# Designing a minibinder against an OsmC family peroxiredoxin

The target is an OsmC family peroxiredoxin from Actinomycetes.

Target sequence: MLHLSVALCVLNDTYREAERLGVEVEGVAVEADGNFDDEWRSTGIEYCVTLDSRAPVEALERLGAVIDEVAEIPRAVRAGAPVRKRI

Starting minibinder: HHLHRVRVRIVLRPKSKGEMYAYVTIEQDDDTERIVIDLEVEDDDRVRASVRVVRSSNGREYVREGDYTLNENGSDRTGFVSLLAEIIFAFLDQ

Here is the predicted structure of the unmutated complex.
Amino acid sequence: MLHLSVALCVLNDTYREAERLGVEVEGVAVEADGNFDDEWRSTGIEYCVTLDSRAPVEALERLGAVIDEVAEIPRAVRAGAPVRKRI
Amino acid sequence: HHLHRVRVRIVLRPKSKGEMYAYVTIEQDDDTERIVIDLEVEDDDRVRASVRVVRSSNGREYVREGDYTLNENGSDRTGFVSLLAEIIFAFLDQ
Repeated sequence: MLHLSVALCVLNDTYREAERLGVEVEGVAVEADGNFDDEWRSTGIEYCVTLDSRAPVEALERLGAVIDEVAEIPRAVRAGAPVRKRI
Repeated sequence: HHLHRVRVRIVLRPKSKGEMYAYVTIEQDDDTERIVIDLEVEDDDRVRASVRVVRSSNGREYVREGDYTLNENGSDRTGFVSLLAEIIFAFLDQ
């Protein structure tokens, strides 16, 4: 569930930001990879994005940097956002 | 003392006008689930989905077709991502 949420968030933001920046993208692949320990705690997650595009390399690099900055699920995990039960 | 590896890979790309193709691989330890999803926008905001799932552990193949509604923007690529997420989570809940 966690890795799937990371991958889907990044996929969404890739298409959203490409559209906003006018970068034509013919396809997107996102991979989220990591491990859990014996108690099913995450020991870390990494993701990568592969873009199928004819846009200049500089534009694709800029797009990737923006996605890494704005993607909310990676940001929340990276920051260690607290989760609390209510009531 | 062992680690449980989880690797998710999602590909989403246009297939033709009004069609999207998605390929999802979910690896968990020794088990792999592959999901192939074809999405076609029909009239208005309605999308027909053809879902094929194969599990490596037993080789079973599950095929499901269904109609879905795109949220707000029928041909918006982010709308397809939202629908893709809905299909994946609904299917994994089985």

All structures and binding effects here are computed predictions, not experimental measurements.

## The binder's first strand

The first design changes H to I at position 4, V to Y at position 8 and R to W at position 77. It is predicted to impair binding, so the starting binder remains the parent sequence. Both strand positions keep their contacts: I4 with target F36 and W40, and Y8 with target H3, L4 and A32. On the binder's helix, W77 still rests against target Y15 but loses arginine's hydrogen bond to the target V25 backbone. Tyrosine may be too bulky at position 8, though no substitution is isolated.

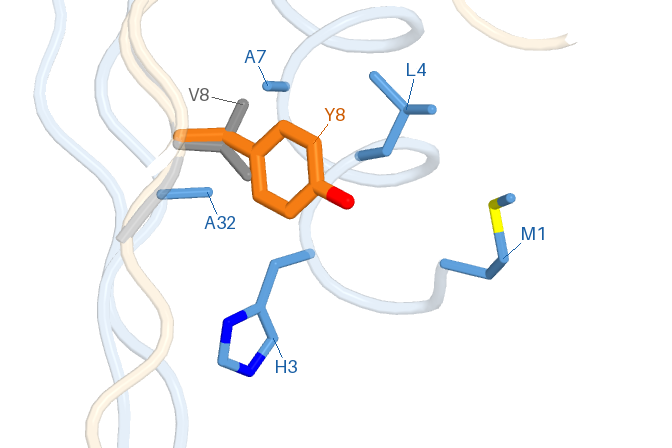
V to Y at position 8, with the old side chain gray, the new one orange, and target M1, H3, L4, A7 and A32 blue. The close-ups each come from a single predicted structure, whose polar contacts are dashed; a bond that most other predictions lack is treated as absent in the text.

Changing L to M at position 3 and P to A at position 14 gives a large predicted loss, with no reliable bound structure. In the parent sequence, loop residue L3 lies against target N35, while P14 only grazes target Y15 and E26. Such light contacts do not explain the result, although proline's rigidity might help shape the strand's end.

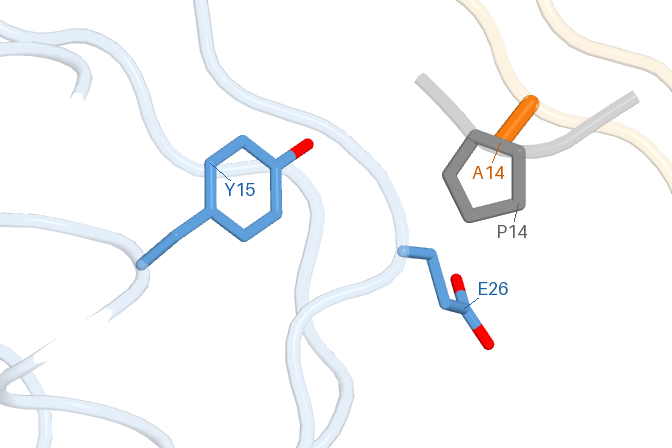
P to A at position 14, overlaid on the earlier design's pose, with target Y15 and E26.

With H to M at position 4 and V to Q at position 8, the binder is predicted to bind far more weakly and cannot be placed with confidence. Binder V8 normally tucks against target H3 and L4 while its backbone pairs with target A32. Glutamine's polar amide probably suits that sheltered spot poorly.

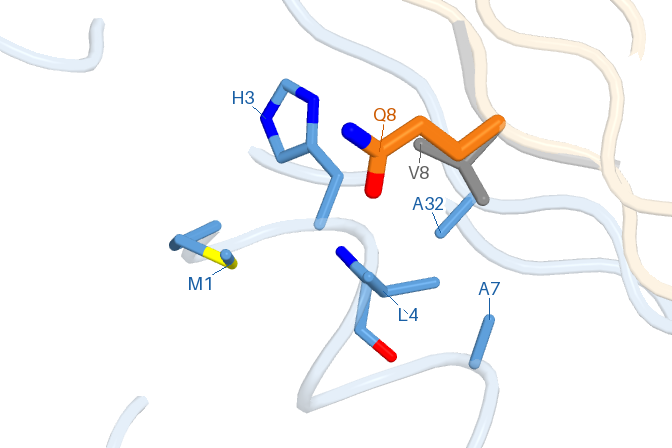
V to Q at position 8, with target M1, H3, L4, A7 and A32.

Next come V to F at position 8 and R to V at position 9, which are predicted to weaken binding. F8 retains valine's partners, and V9 settles against target E31, which arginine only brushed. The contacts show no obvious defect, but phenylalanine is nonpolar, so any problem at position 8 here is more likely size or shape.

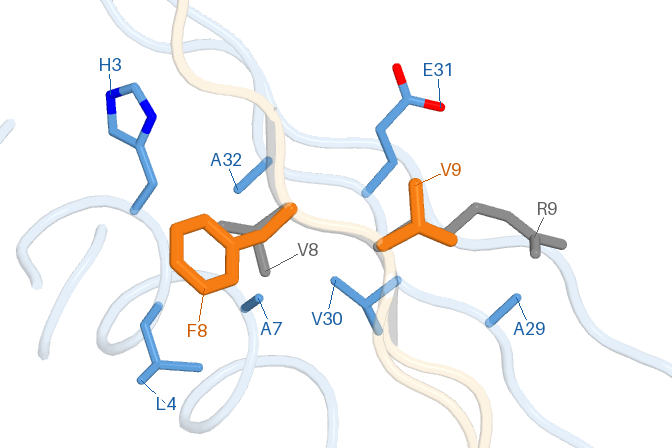
V to F at position 8 and R to V at position 9, with target H3, L4, A7 and A29 through A32.

Substituting V to R at position 6, R to T at position 7 and V to K at position 8 is predicted to diminish binding severely. No trustworthy complex emerges. The original valines face target H3, L4 and F36, so the replacements would probably bury positive charge. Threonine also cannot form binder R7's salt bridge to target E31.

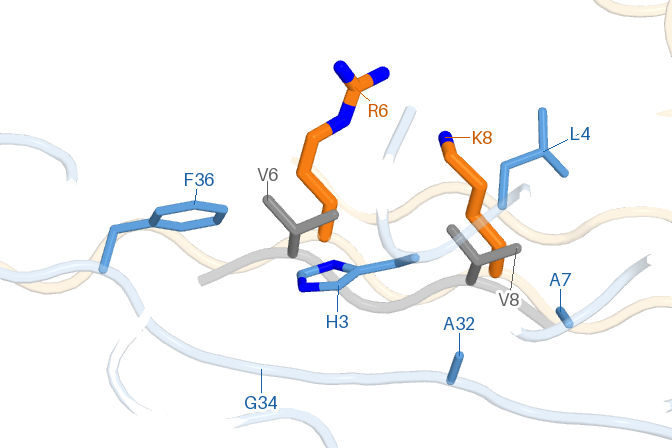
V to R at position 6 and V to K at position 8, with target H3, L4, A7, A32, G34 and F36.

## Around target L11, N12 and Y15

A design with L to M at position 12, Q to V at position 28 and V to L at position 81 is predicted to bind more weakly. Strand residue M12 still meets target L11 and Y15, helix residue L81 still meets target L11 and N12, and position 28 remains marginal. Binder T78 loses contact with target R16, but the cause of the decline is unclear.

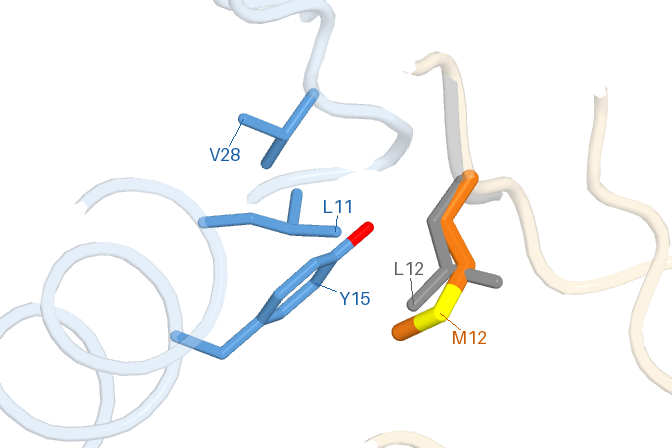
L to M at position 12, with target L11, Y15 and V28.

Changing E to V at position 42 and T to Q at position 78 is predicted to improve binding, and this design becomes the parent sequence. On the helix, T78 lay against target N12, Y15 and R16. Q78 gives up Y15, keeps the others and hydrogen-bonds to N12, a natural pairing of amides. Position 42 makes no lasting target contact either way, but valine favors strands and may stabilize the binder, so either substitution could contribute.

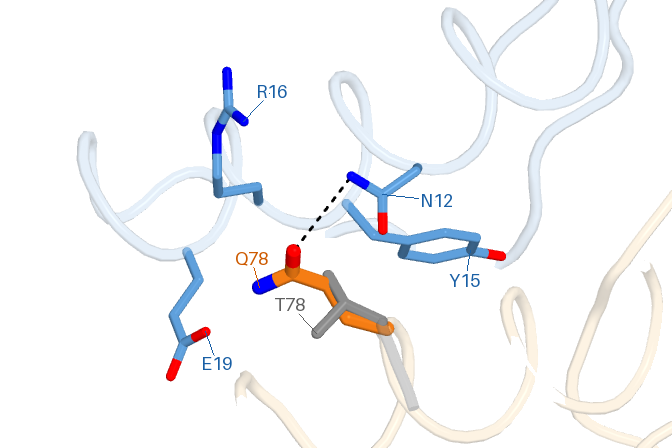
T to Q at position 78, with target N12, Y15, R16 and E19.

The combination of H to L at position 2, I to G at position 10 and V to T at position 81 brings a large predicted loss. Glycine keeps the backbone pairing with target V30 but removes the side chain that covered target A7 and L8. Binder A85 and F89 also lose L8, suggesting a loosened hydrophobic core. L2 drops a hydrogen bond to target D38, and T81's new one to target N12 does not compensate.

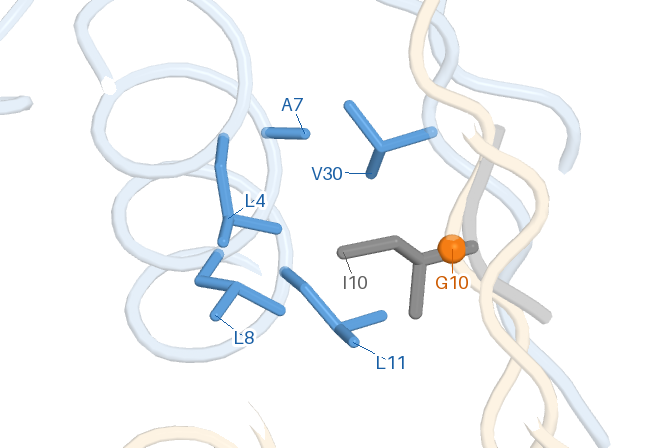
I to G at position 10, with target L4, A7, L8, L11 and V30.

## Polar contacts on the strand and helix

R to A at position 5, R to H at position 77 and L to F at position 92 are together predicted to impair binding greatly. A5 forfeits the salt bridge to target D33, and H77 loses the bond to the target V25 backbone. Binder R7 switches from target E31 to D33, while binder R9 takes over E31. Neither this reshuffling nor F92's packing on target M1 appears to offset the losses.

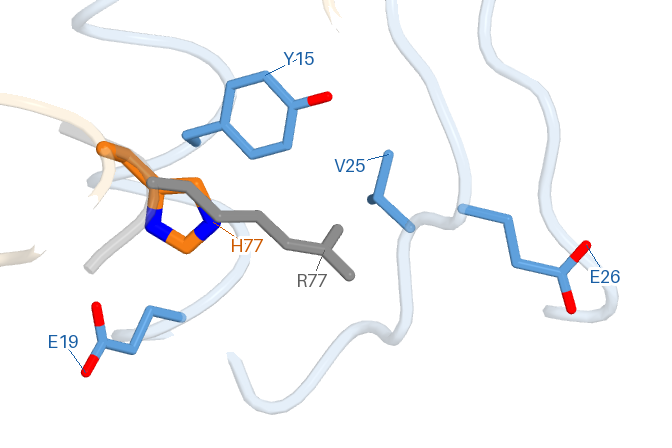
R to H at position 77, with target Y15, E19, V25 and E26.

Changing R to N at position 5 and Q to N at position 78 is predicted to weaken binding. N5 replaces the salt bridge with hydrogen bonds to target D33 and N35, and N78 bonds to target N12, including its backbone. Binder V6, however, loses its hydrogen bond to target H3. Neutral bonds may be a poor trade for a charge pair on this acidic strand.

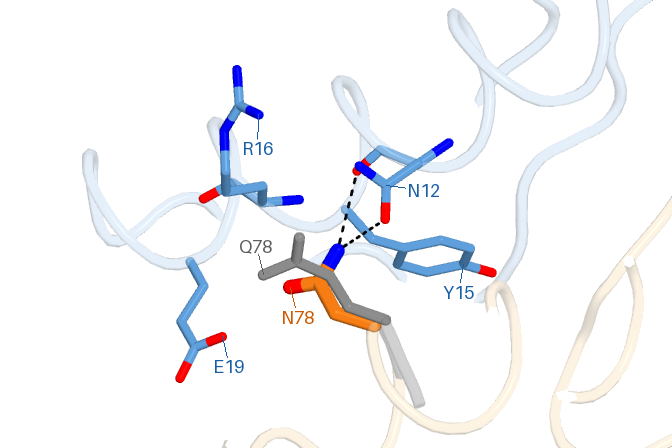
Q to N at position 78, with target N12, Y15, R16 and E19.

R to N at position 13 with Q to L at position 78 also gives a predicted loss. The salt bridge from binder R13 to target D52 disappears. L78 leans on target Y15 and R16 but cannot hydrogen-bond to target N12, and binder S75 loses its bond to target E19. Any of these missing polar links could matter.

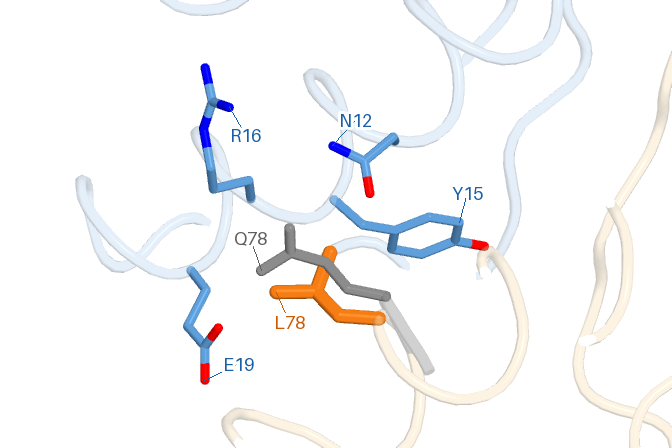
Q to L at position 78, with target N12, Y15, R16 and E19.

## Side chains along the paired strand

The next design carries H to M at position 4, V to H at position 8 and V to L at position 11. It is predicted to bind much more weakly. M4 and L11 preserve their predecessors' contacts, whereas binder H8 keeps target L4 but no longer packs against target H3. A polar ring plausibly fits this spot worse than compact valine, though a share for the other substitutions cannot be excluded.

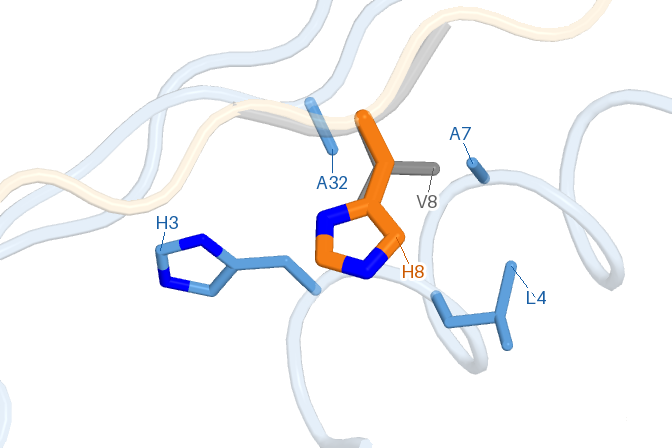
V to H at position 8, with target H3, L4, A7 and A32.

R to V at position 9 and D to N at position 93 leave predicted binding about the same, and the parent sequence stays. V9 again rests on target E31, and position 93 has no persistent target contact. Since V9 is tolerated here, F8 is the likelier cause of the earlier loss when the two were combined.

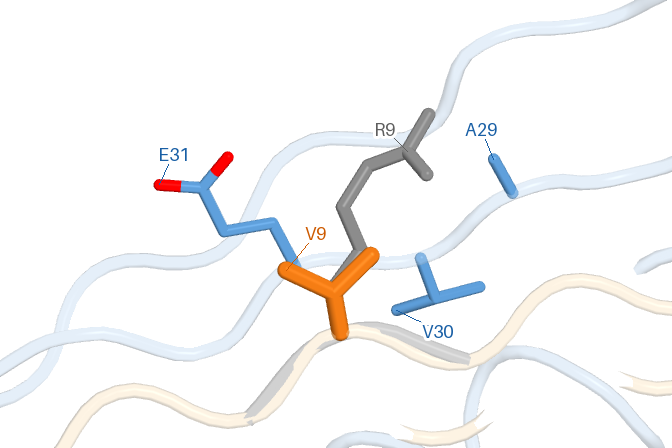
R to V at position 9, with target A29, V30 and E31.

L to I at position 3, R to I at position 13 and L to K at position 92 likewise make little predicted difference and are not kept. I3 retains target N35 but loses D37, and K92 only skims target M1. I13 exchanges the salt bridge to target D52 for packing on target G27, suggesting that this bridge is replaceable.

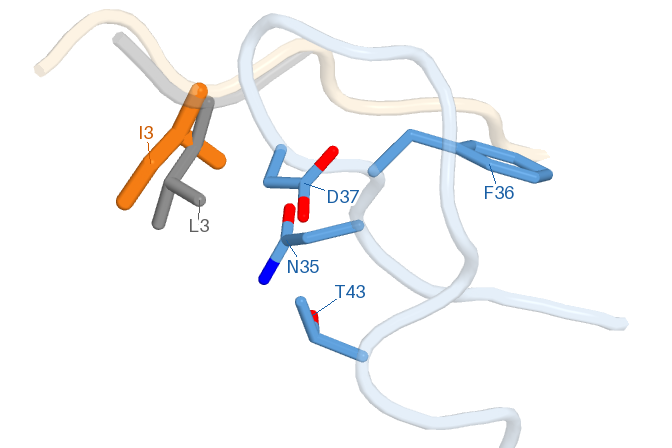
L to I at position 3, with target N35, F36, D37 and T43.

## Packing against the target helix

H to N at position 2, V to I at position 81 and A to E at position 85 are predicted to diminish binding. N2 loses histidine's hydrogen bonds to target D38, and I81 touches target N12 but no longer L11. E85 puts a carboxylate against nonpolar target L8, which is probably unfavorable and might disturb neighboring helix contacts.

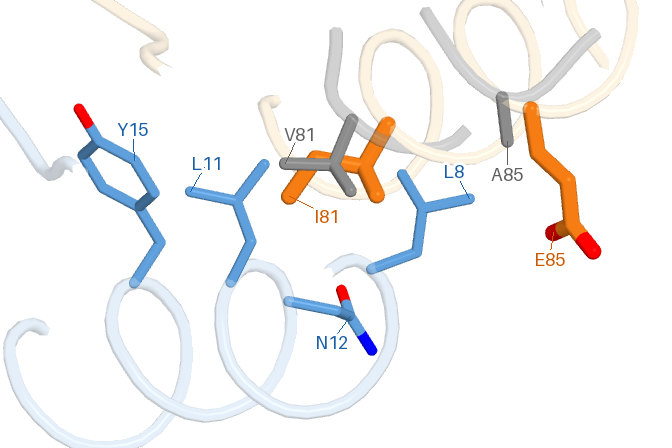
V to I at position 81 and A to E at position 85, with target L8, L11, N12 and Y15.

With L to V at position 12 and R to Y at position 77, the result is a predicted loss. V12 keeps target L11 and V28 but loses both packing and a backbone hydrogen bond with target Y15, perhaps because it is shorter. Y77 touches Y15 without bonding to target V25, and binder R13 loses its salt bridge.

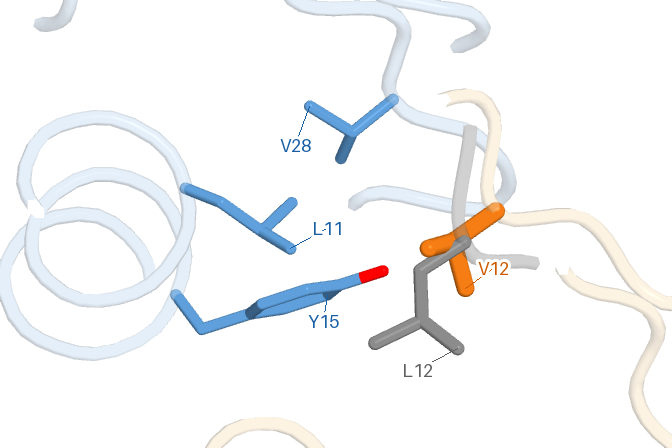
L to V at position 12, with target L11, Y15 and V28.

Substituting I to Q at position 10, R to V at position 77 and I to N at position 88 is predicted to weaken binding sharply. Q10 sets an amide among target L4, A7 and L8, while N88 largely releases target L4. V77 keeps only target Y15. Adding polar groups to this greasy patch is the likeliest problem.

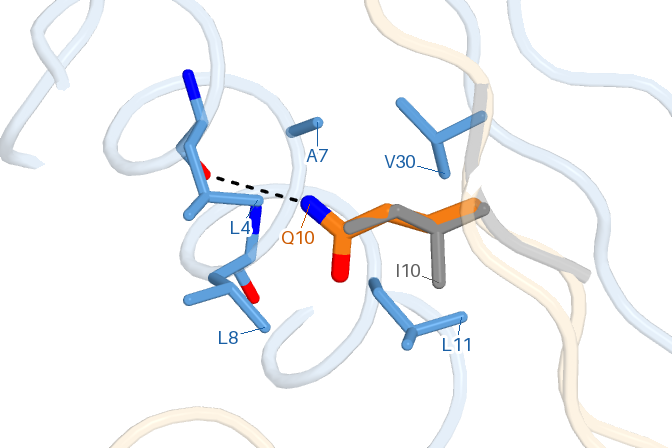
I to Q at position 10, with target L4, A7, L8, L11 and V30.

Changing T to L at position 25, R to I at position 77 and V to I at position 81 is predicted to strengthen binding, and all are carried forward. I77 packs on target Y15, and I81 on target L11 and N12. The bond to target V25 goes, as it did with every replacement at position 77, so that loss alone cannot explain the earlier declines. Binder Q78 loses target R16, and binder F89 loses target L8.

No new contact explains the gain. The isoleucines may fit more snugly, or L25, on the second strand and without lasting target contact, may steady the fold. I81 also appeared in a weaker design, so context matters.

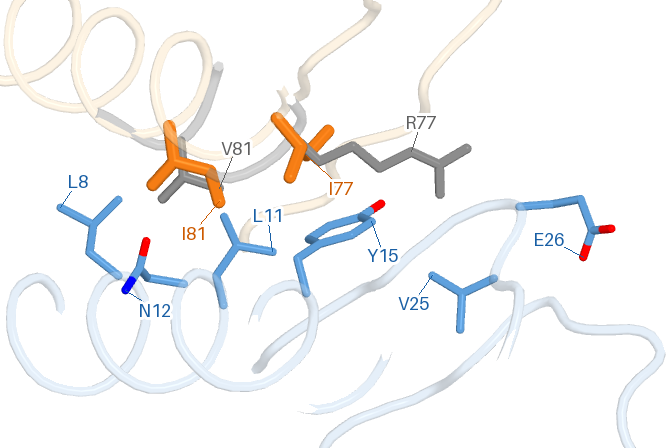
R to I at position 77 and V to I at position 81, with target L8, L11, N12, Y15, V25 and E26.

## The resulting complex

The best design overall adds L25, V42, I77, Q78 and I81 to the starting binder. It is predicted to bind more tightly, with a confidently modelled interface.

Final sequence: HHLHRVRVRIVLRPKSKGEMYAYVLIEQDDDTERIVIDLEVVDDDRVRASVRVVRSSNGREYVREGDYTLNENGSDIQGFISLLAEIIFAFLDQ

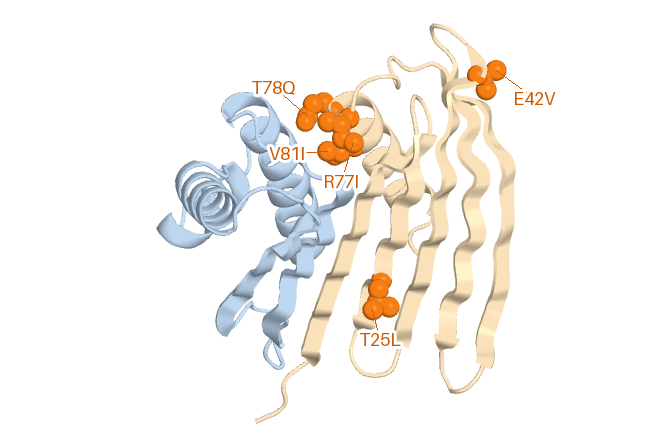
The whole final complex, with the target pale blue, the binder pale orange and side chains that differ from the start as orange spheres.

## What this target wants

The predictions favor a binder strand whose positions 4, 6, 8, 10 and 12 pair through the backbone with target F36, G34, A32, V30 and V28. Its side chains facing the target helix should be aliphatic: valine at 6 and 8, isoleucine at 10 and leucine at 12. Every design that replaced one of these fared worse, though always alongside other substitutions.

On the strand's other face, the models favor keeping R5 and R7 opposite target D33 and E31. Positions 9 and 13 appear more forgiving and accept branched nonpolar residues.

On the binder's helix, the favored combination is isoleucine at 77 and 81 against target Y15 and L11, small alanine at 85, and nonpolar I88 and F89 against target L4 and M1. Glutamine is favored at 78, although its bond to target N12 is not a steady feature of the final model.

The predictions argue against aromatic, polar or charged residues at position 8, glycine or glutamine at 10, and polar or charged groups facing target L4 and L8.